Designing a minibinder for the B5 domain of phenylalanine-tRNA ligase

The target is the B5 domain from the beta subunit of Thermus thermophilus phenylalanine-tRNA ligase, the enzyme that attaches phenylalanine to its tRNA.

Target sequence: KPPEAIPFRPEYANRLLGTSYPEAEQIAILKRLGCRVEGEGPTYRVTPPSHRLDLRLEEDLVEEVARIQGYETIPL

Starting 84-residue minibinder: MEELERAFYKLIKAPRLARIYFHQFMRLVNELSGSEEFKREVLEVMEILAKDPKALEVLERRYKNNPKMQEILKAVRKFLERLQ

Predicted complex (target, then binder):
């Protein structure tokens, strides 16, 4: 059964992380992880690959963006 | 250190983000001081905040002359504000 699309807001991700990652870079990361990304912003619809059962909420996607960018790049 | 992590996760009610914030938090703690006394004081403060986050304002006043604790409390305020 296909996973449901998750709303994803790059600006919200930056707000939660305290970062300024460009929207395009965040979207590219999600696509590299195998997600299908639809829409033009500021809210995208992100469908994770079927094997990523751990990606269900917007905050899960925010964590993946942070992980791929490197936790050391996140300011305090 | 398990006690500090538990207090931190209880305070930060977004557990998926808490791991990220805790990593940043511990880098700050370690940069400010290596002393066991300081780390125990941070733990005591975080346990208070885990039980009552509204204590943040009171703690900021109590530690107004302690620059290292001010940095800790400032970081906590930033994390909480990001979640609002």
């Amino acid at each position: 059964k296909p996973p449901e699309a998750i709303p994803f807001r790059p600006e919200y991700a930056n707000r939660l992380l305290g970062t300024s990652y460009p929207e395009a870079e965040q979207i590219a990361i999600l696509k590299r992880l195998g997600c299908r990304v639809e829409g033009e912003g500021p809210t995208y619809r992100v469908t994770p690959p079927s094997h990523r059962l751990d990606l269900r909420l917007e905050e899960d996607l925010v964590e993946e963006v942070a992980r791929i960018q490197g936790y050391e790049t996140i300011p305090l | 250190m398990e006690e500090l992590e538990r207090a931190f996760y209880k305070l930060i009610k977004a557990p998926r983000l808490a791991r990220i914030y805790f990593h940043q938090f511990m880098r700050l703690v370690n940069e400010l001081s290596g002393s066991e006394e300081f780390k125990r004081e941070v733990l005591e403060v975080m346990e208070i905040l885990a039980k009552d986050p509204k204590a943040l304002e009171v703690l900021e006043r109590r530690y107004k002359n302690n620059p290292k604790m001010q940095e800790i409390l400032k970081a906590v305020r930033k994390f909480l504000e990001r979640l609002q």

The target site spans helices and loops, with nonpolar and aromatic residues such as Leu16, Leu17, Tyr71, Ile74, Pro75 and Leu76 alongside acidic Glu59, Asp60 and Glu63. However plausible, all structures and binding effects here are predictions, not measurements. Each mutant is made from and compared with the reference, the best design so far. Initially that is the starting design, which cannot be placed reliably on the target.

1. Problem: Is Q24Y/K78A harmful or helpful? Solution: Harmful, by prediction. The binder gains an aromatic ring in helix 2 and loses a positive charge in helix 5. Neither design has a dependable position on the target, so contacts cannot tell us why. Both edits are dropped.

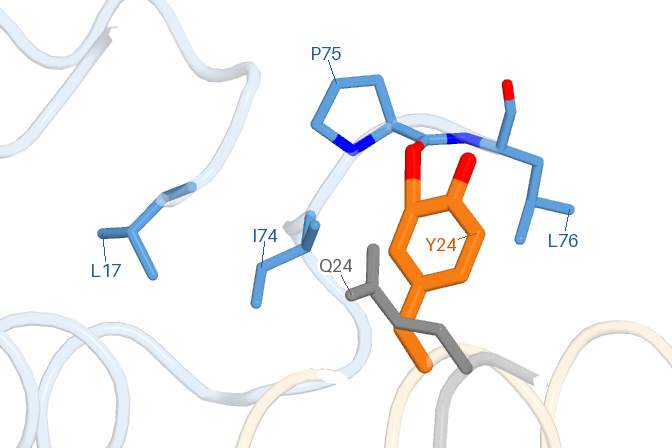
Q24Y near target Leu17, Ile74, Pro75 and Leu76, with the old side chain gray, the new one orange and target residues blue. These views use one predicted model apiece and draw its polar contacts as dashes; the description keeps to bonds found in a majority of the models.

2. Problem: L17V/L83Y would impair recognition of the target. True? Solution: True, impairment is predicted. Binder leucines in helices 2 and 5 become valine and tyrosine. Valine suits helices less well, but with both edits together and no settled binding mode, that explanation is a guess. The reference stands.

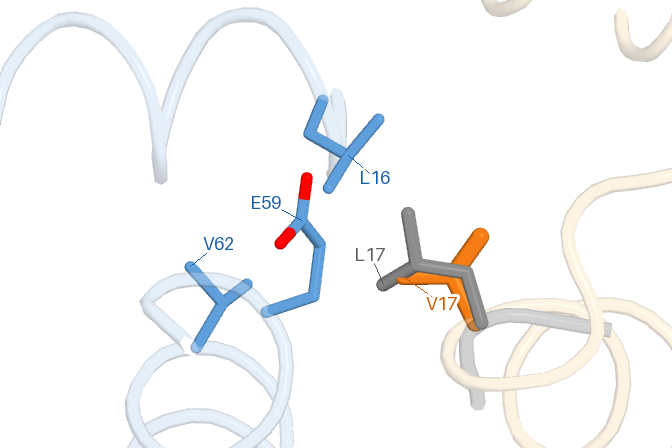
L17V with target Leu16, Glu59 and Val62.

3. Problem: If R16N went into the binder, would the complex be more or less stable? Solution: About equally stable, as modelled. A loop arginine becomes shorter, neutral asparagine, and the binder's placement remains uncertain. Arginine stays.

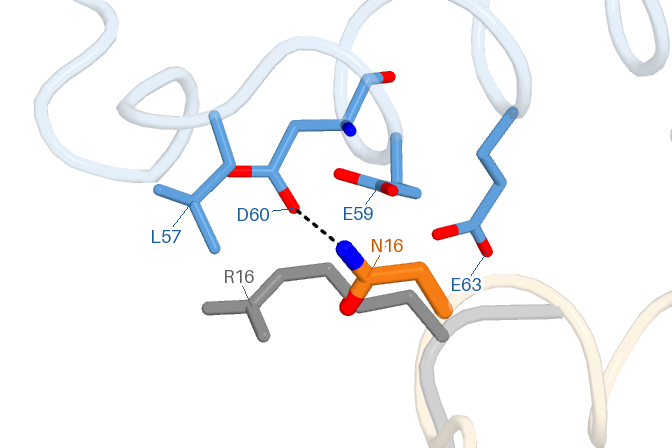
R16N with target Leu57, Glu59, Asp60 and Glu63.

4. Problem: For binding, is the Q24Y/R27K mutant an upgrade or a downgrade? Solution: A predicted downgrade, so it is discarded. Both edits lie in binder helix 2, and the second preserves a positive charge. Tyr24 has now fared poorly with different partners, which casts suspicion on it, though no trustworthy contacts show a cause.

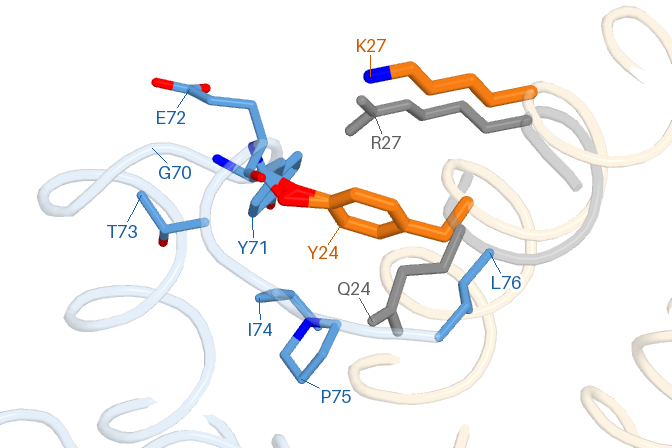
Q24Y/R27K with the target stretch from Gly70 to Leu76.

5. Problem: Is binding diminished in the I20L mutant? Solution: No, predicted binding is about the same. Moving a side-chain branch in binder helix 2 preserves size and nonpolar character, and no clear interface emerges. The reference is unchanged.

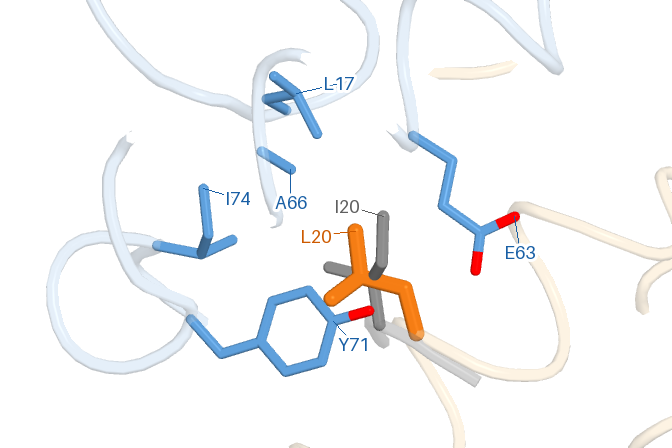
I20L with target Leu17, Glu63, Ala66, Tyr71 and Ile74.

6. Problem: Would you call R27N a gain or a loss for binding? Solution: Seemingly a wash, as computed. Binder helix 2 gives up a positive charge, and its position on the target is still unresolved. The edit is not kept.

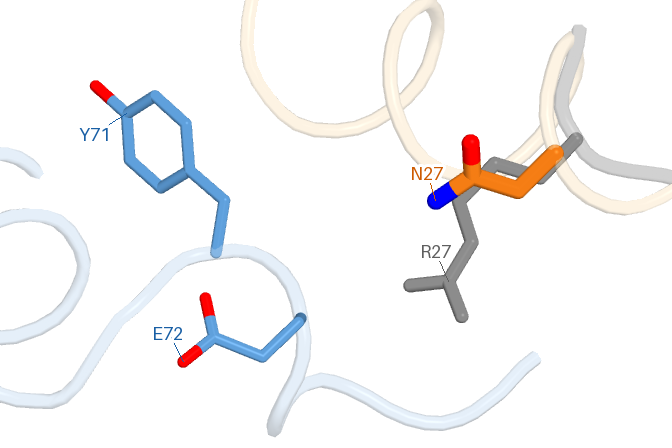
R27N with target Tyr71 and Glu72.

7. Problem: Is L17I/Q24L harmful or helpful? Solution: Helpful, according to the prediction, and this mutant becomes the reference. Binder helix 2 now has a credible placement, with Ile17 against target Leu16 and Leu24 against target Ile74 and Leu76. Replacing polar glutamine with leucine plausibly suits that greasy patch, although this mutant does not separate the edits.

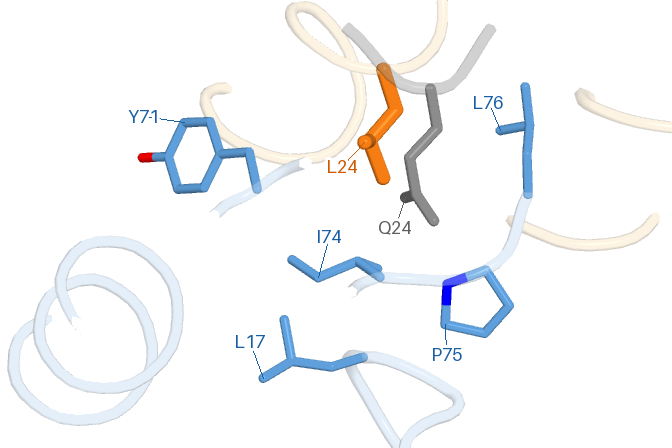
Q24L with target Leu17, Tyr71, Ile74, Pro75 and Leu76.

8. Problem: I17Y/R19V would impair recognition. True? Solution: True, recognition is expected to suffer, and the reference stands. In binder helix 2, Ile17 rests on target Leu16 and Arg19 forms a salt bridge with target Glu63, whereas the mutant has no reliable placement. Tyrosine's bulk, the missing charge or both could be responsible.

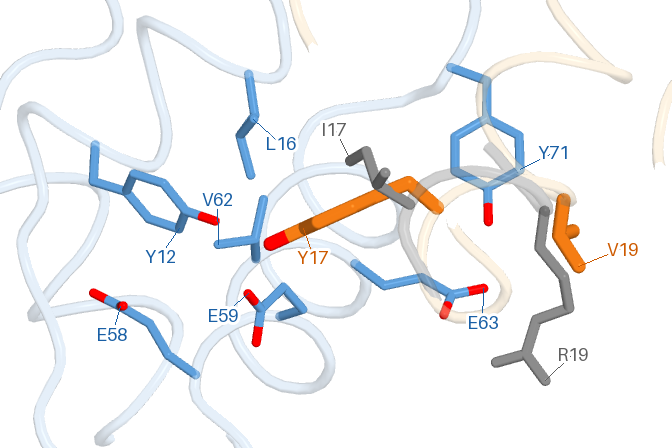
I17Y/R19V with target Leu16, Glu59, Val62, Glu63 and Tyr71.

9. Problem: With I20L/F79I, would the complex be more or less stable? Solution: More stable in the model, and both edits carry forward. Binder Ile20 contacts target Leu17, Glu63 and Tyr71, while its replacement leans on target Tyr71 and Ile74. In helix 5, Ile79 nestles against target Leu76, which Phe79 only grazes. Binder Tyr21, Leu24 and Arg82 gain contact with target Leu76, Tyr71 and Pro75 respectively, while binder Leu28 leaves target Leu76. A closer nonpolar fit may explain the gain. I20L alone is neutral in mutant 5, but that background differs, so credit cannot be assigned.

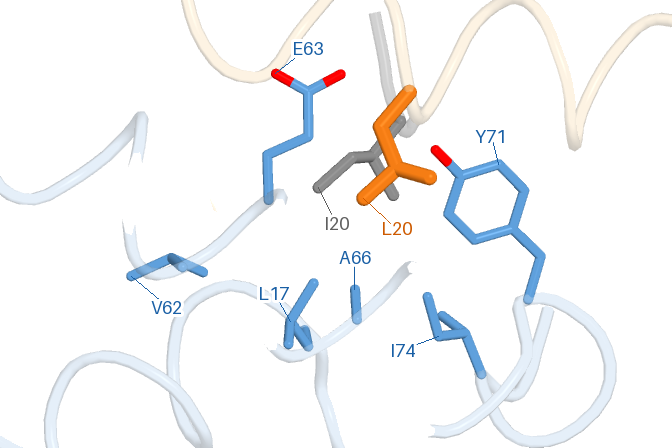
I20L with target Leu17, Val62, Glu63, Tyr71 and Ile74.

10. Problem: Is H23I/R27H an upgrade or a downgrade? Solution: Neither; predicted binding moves sideways, and the edits are left behind. In binder helix 2, Ile23 lies against target Tyr71 as His23 does. Binder Arg27 only brushes target Tyr71 and Glu72, so little seems lost when His27 makes no lasting contact. Binder Pro15 also comes to rest on target Glu59.

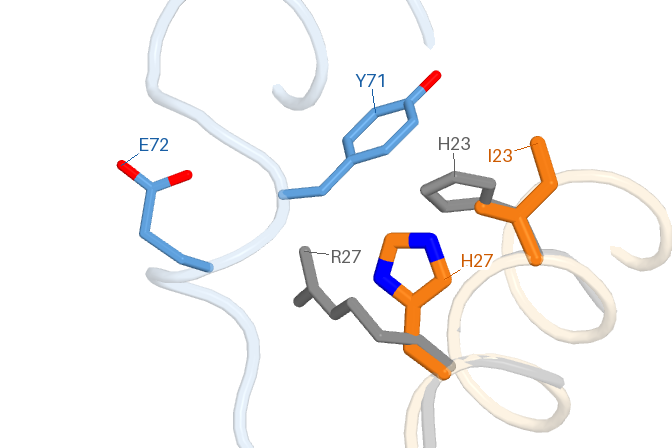
H23I/R27H with target Tyr71 and Glu72.

11. Problem: Is binding diminished in the Y21M/L24M mutant? Solution: Yes, predicted binding falls sharply, and the reference stands. In helix 2, binder Tyr21 hydrogen-bonds to the backbone of target Leu16 and touches target Leu76, while binder Leu24 sits among target Tyr71, Ile74 and Leu76. The mutant loses any definite placement. Flexible methionine lacks tyrosine's hydroxyl and leucine's branched shape, and either loss might matter.

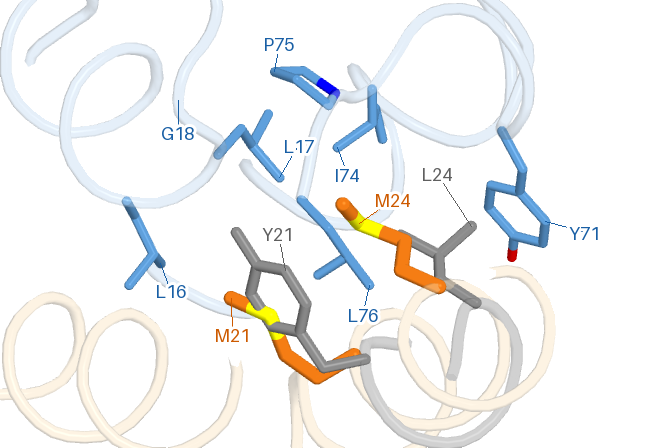
Y21M/L24M with target Leu16, Leu17, Tyr71, Ile74 and Leu76.

12. Problem: In your view, is H23I/R82F a gain or a loss? Solution: A large predicted loss, so neither edit stays. Binder His23 touches target Tyr71. Binder Arg82, in helix 5, lies along target Leu16, Leu17, Gly18 and Pro75, hydrogen-bonding to the backbones of Leu17 and Pro75. Phenylalanine's ring cannot make those bonds, and the mutant cannot be placed reliably. Since mutant 10 tolerates H23I, R82F is the likelier cause, though it is not tested alone.

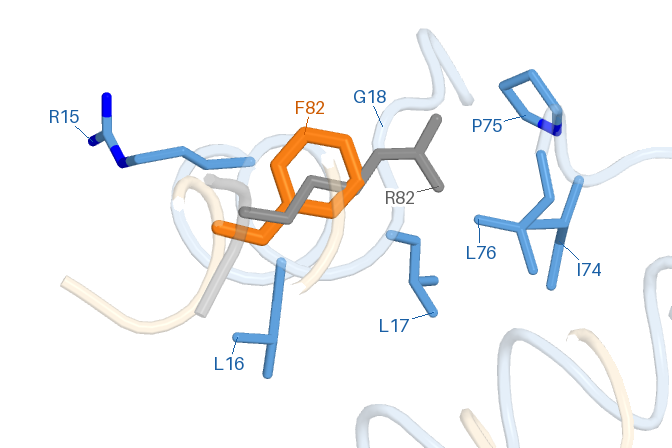
R82F with target Leu16, Leu17, Gly18 and Pro75.

13. Problem: Is E57D/E71K harmful or helpful? Solution: Slightly helpful, as computed, giving a new reference. The binder shortens an acidic side chain in helix 4 and reverses a charge in helix 5. Neither position touches the target consistently, before or after, so contacts leave this small gain unexplained.

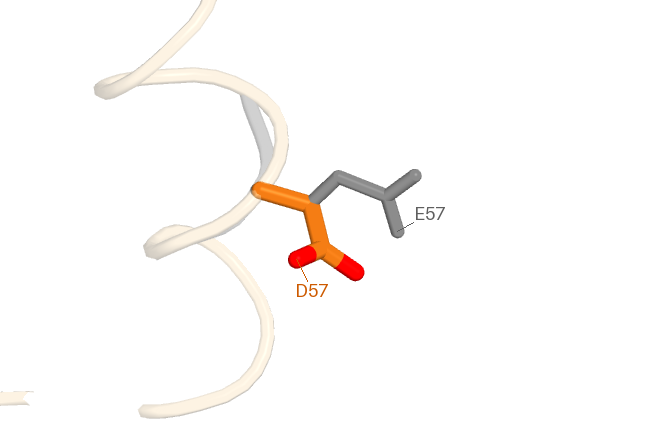
E57D, with no target residue near enough to draw.

14. Problem: A55K/E81N would impair recognition. True? Solution: True, in the model, and both edits are dropped. These positions in binder helices 4 and 5 have no persistent target contact in either design. Elsewhere, binder His23 and Leu24 lose target Tyr71, while binder Ile17, Tyr21 and Arg82 gain packing against target Glu59, Leu16 and Arg15 respectively. An indirect shift away from target Tyr71 may be the cost.

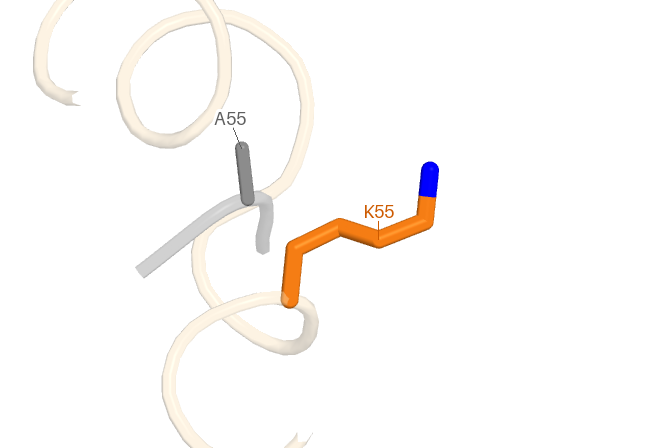
A55K, with no target residue close enough to show.

15. Problem: If P15R/R16V went into the binder, would the complex be more or less stable? Solution: About equally stable, by prediction, so the reference stands. In this binder loop, Val16 keeps Arg16's backbone hydrogen bond to target Glu59 but loses its salt bridge to target Asp60 and contact with target Leu57. Where binder Pro15 scarcely reaches target Glu59, the new arginine pairs with it and hydrogen-bonds to target Tyr12. Binder Arg19 also gains a salt bridge to target Asp60, so new charge pairs may offset the loss.

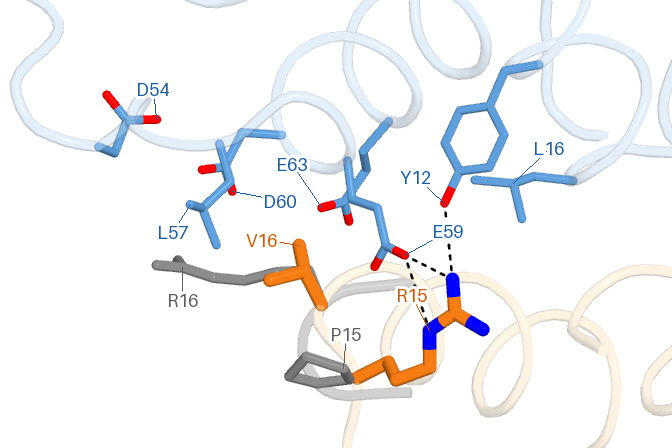
P15R/R16V with target Tyr12, Leu57, Glu59 and Asp60.

16. Problem: For binding, is I17L an upgrade or a downgrade? Solution: A predicted upgrade, and it is kept. In the reference, binder Ile17 only skims target Leu17, Glu59 and Val62, whereas leucine settles against target Leu16 and Glu63. Branching farther from the backbone may suit both helix 2 and this surface. Because this restores the starting residue, Q24L probably supplies the gain in mutant 7.

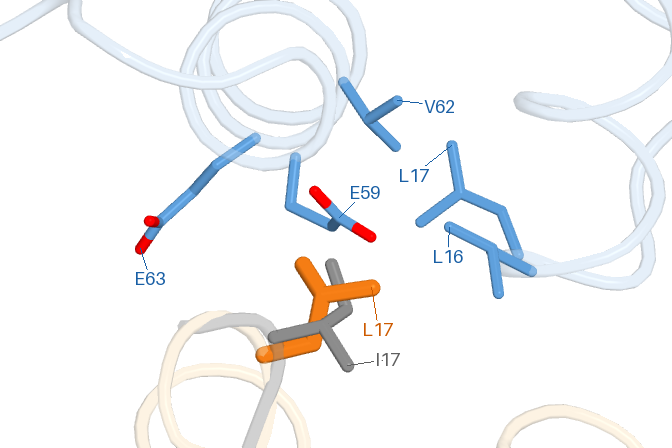
I17L with target Leu16, Leu17, Glu59, Val62 and Glu63.

The best design overall is mutant 16, carrying I20L/Q24L/E57D/E71K/F79I. It is predicted to bind far better than the start, with moderate confidence in its modelled interface.

Final sequence: MEELERAFYKLIKAPRLARLYFHLFMRLVNELSGSEEFKREVLEVMEILAKDPKALDVLERRYKNNPKMQKILKAVRKILERLQ

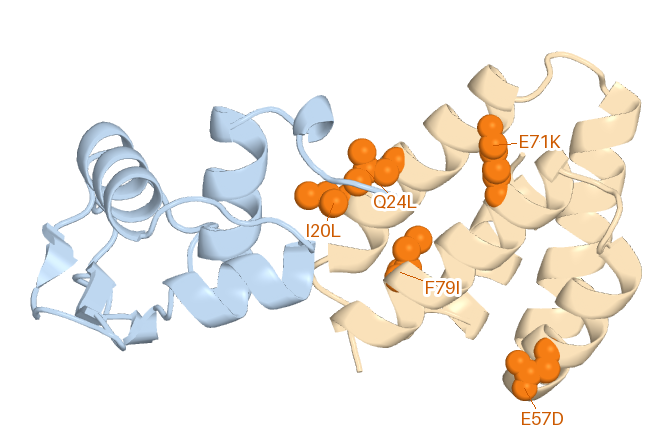
The final complex, with the target pale blue, the binder pale orange and side chains that differ from the start as orange spheres.

What, then, does this target want? The predictions favor a nonpolar binder face, with leucines at 20 and 24 against target Tyr71 and Ile74, isoleucine at 79 against target Leu76, and leucine at 17 against target Leu16. They also favor side chains that both pack and hydrogen-bond to the target backbone, notably binder Tyr21 and Arg82, with binder Lys78 doing likewise at target Leu76. Positive charge suits the acidic patch, where binder Arg16 and Arg19 pair with target Asp60 and Glu63, although the loop arginine can move to position 15. Binder positions 23 and 27 appear more forgiving.

The predictions discourage methionines at binder positions 21 and 24 together, phenylalanine at 82, tyrosine at 17 with valine at 19, and perhaps tyrosine at 24. Each warning comes from paired edits, so the blame on any single residue remains an inference.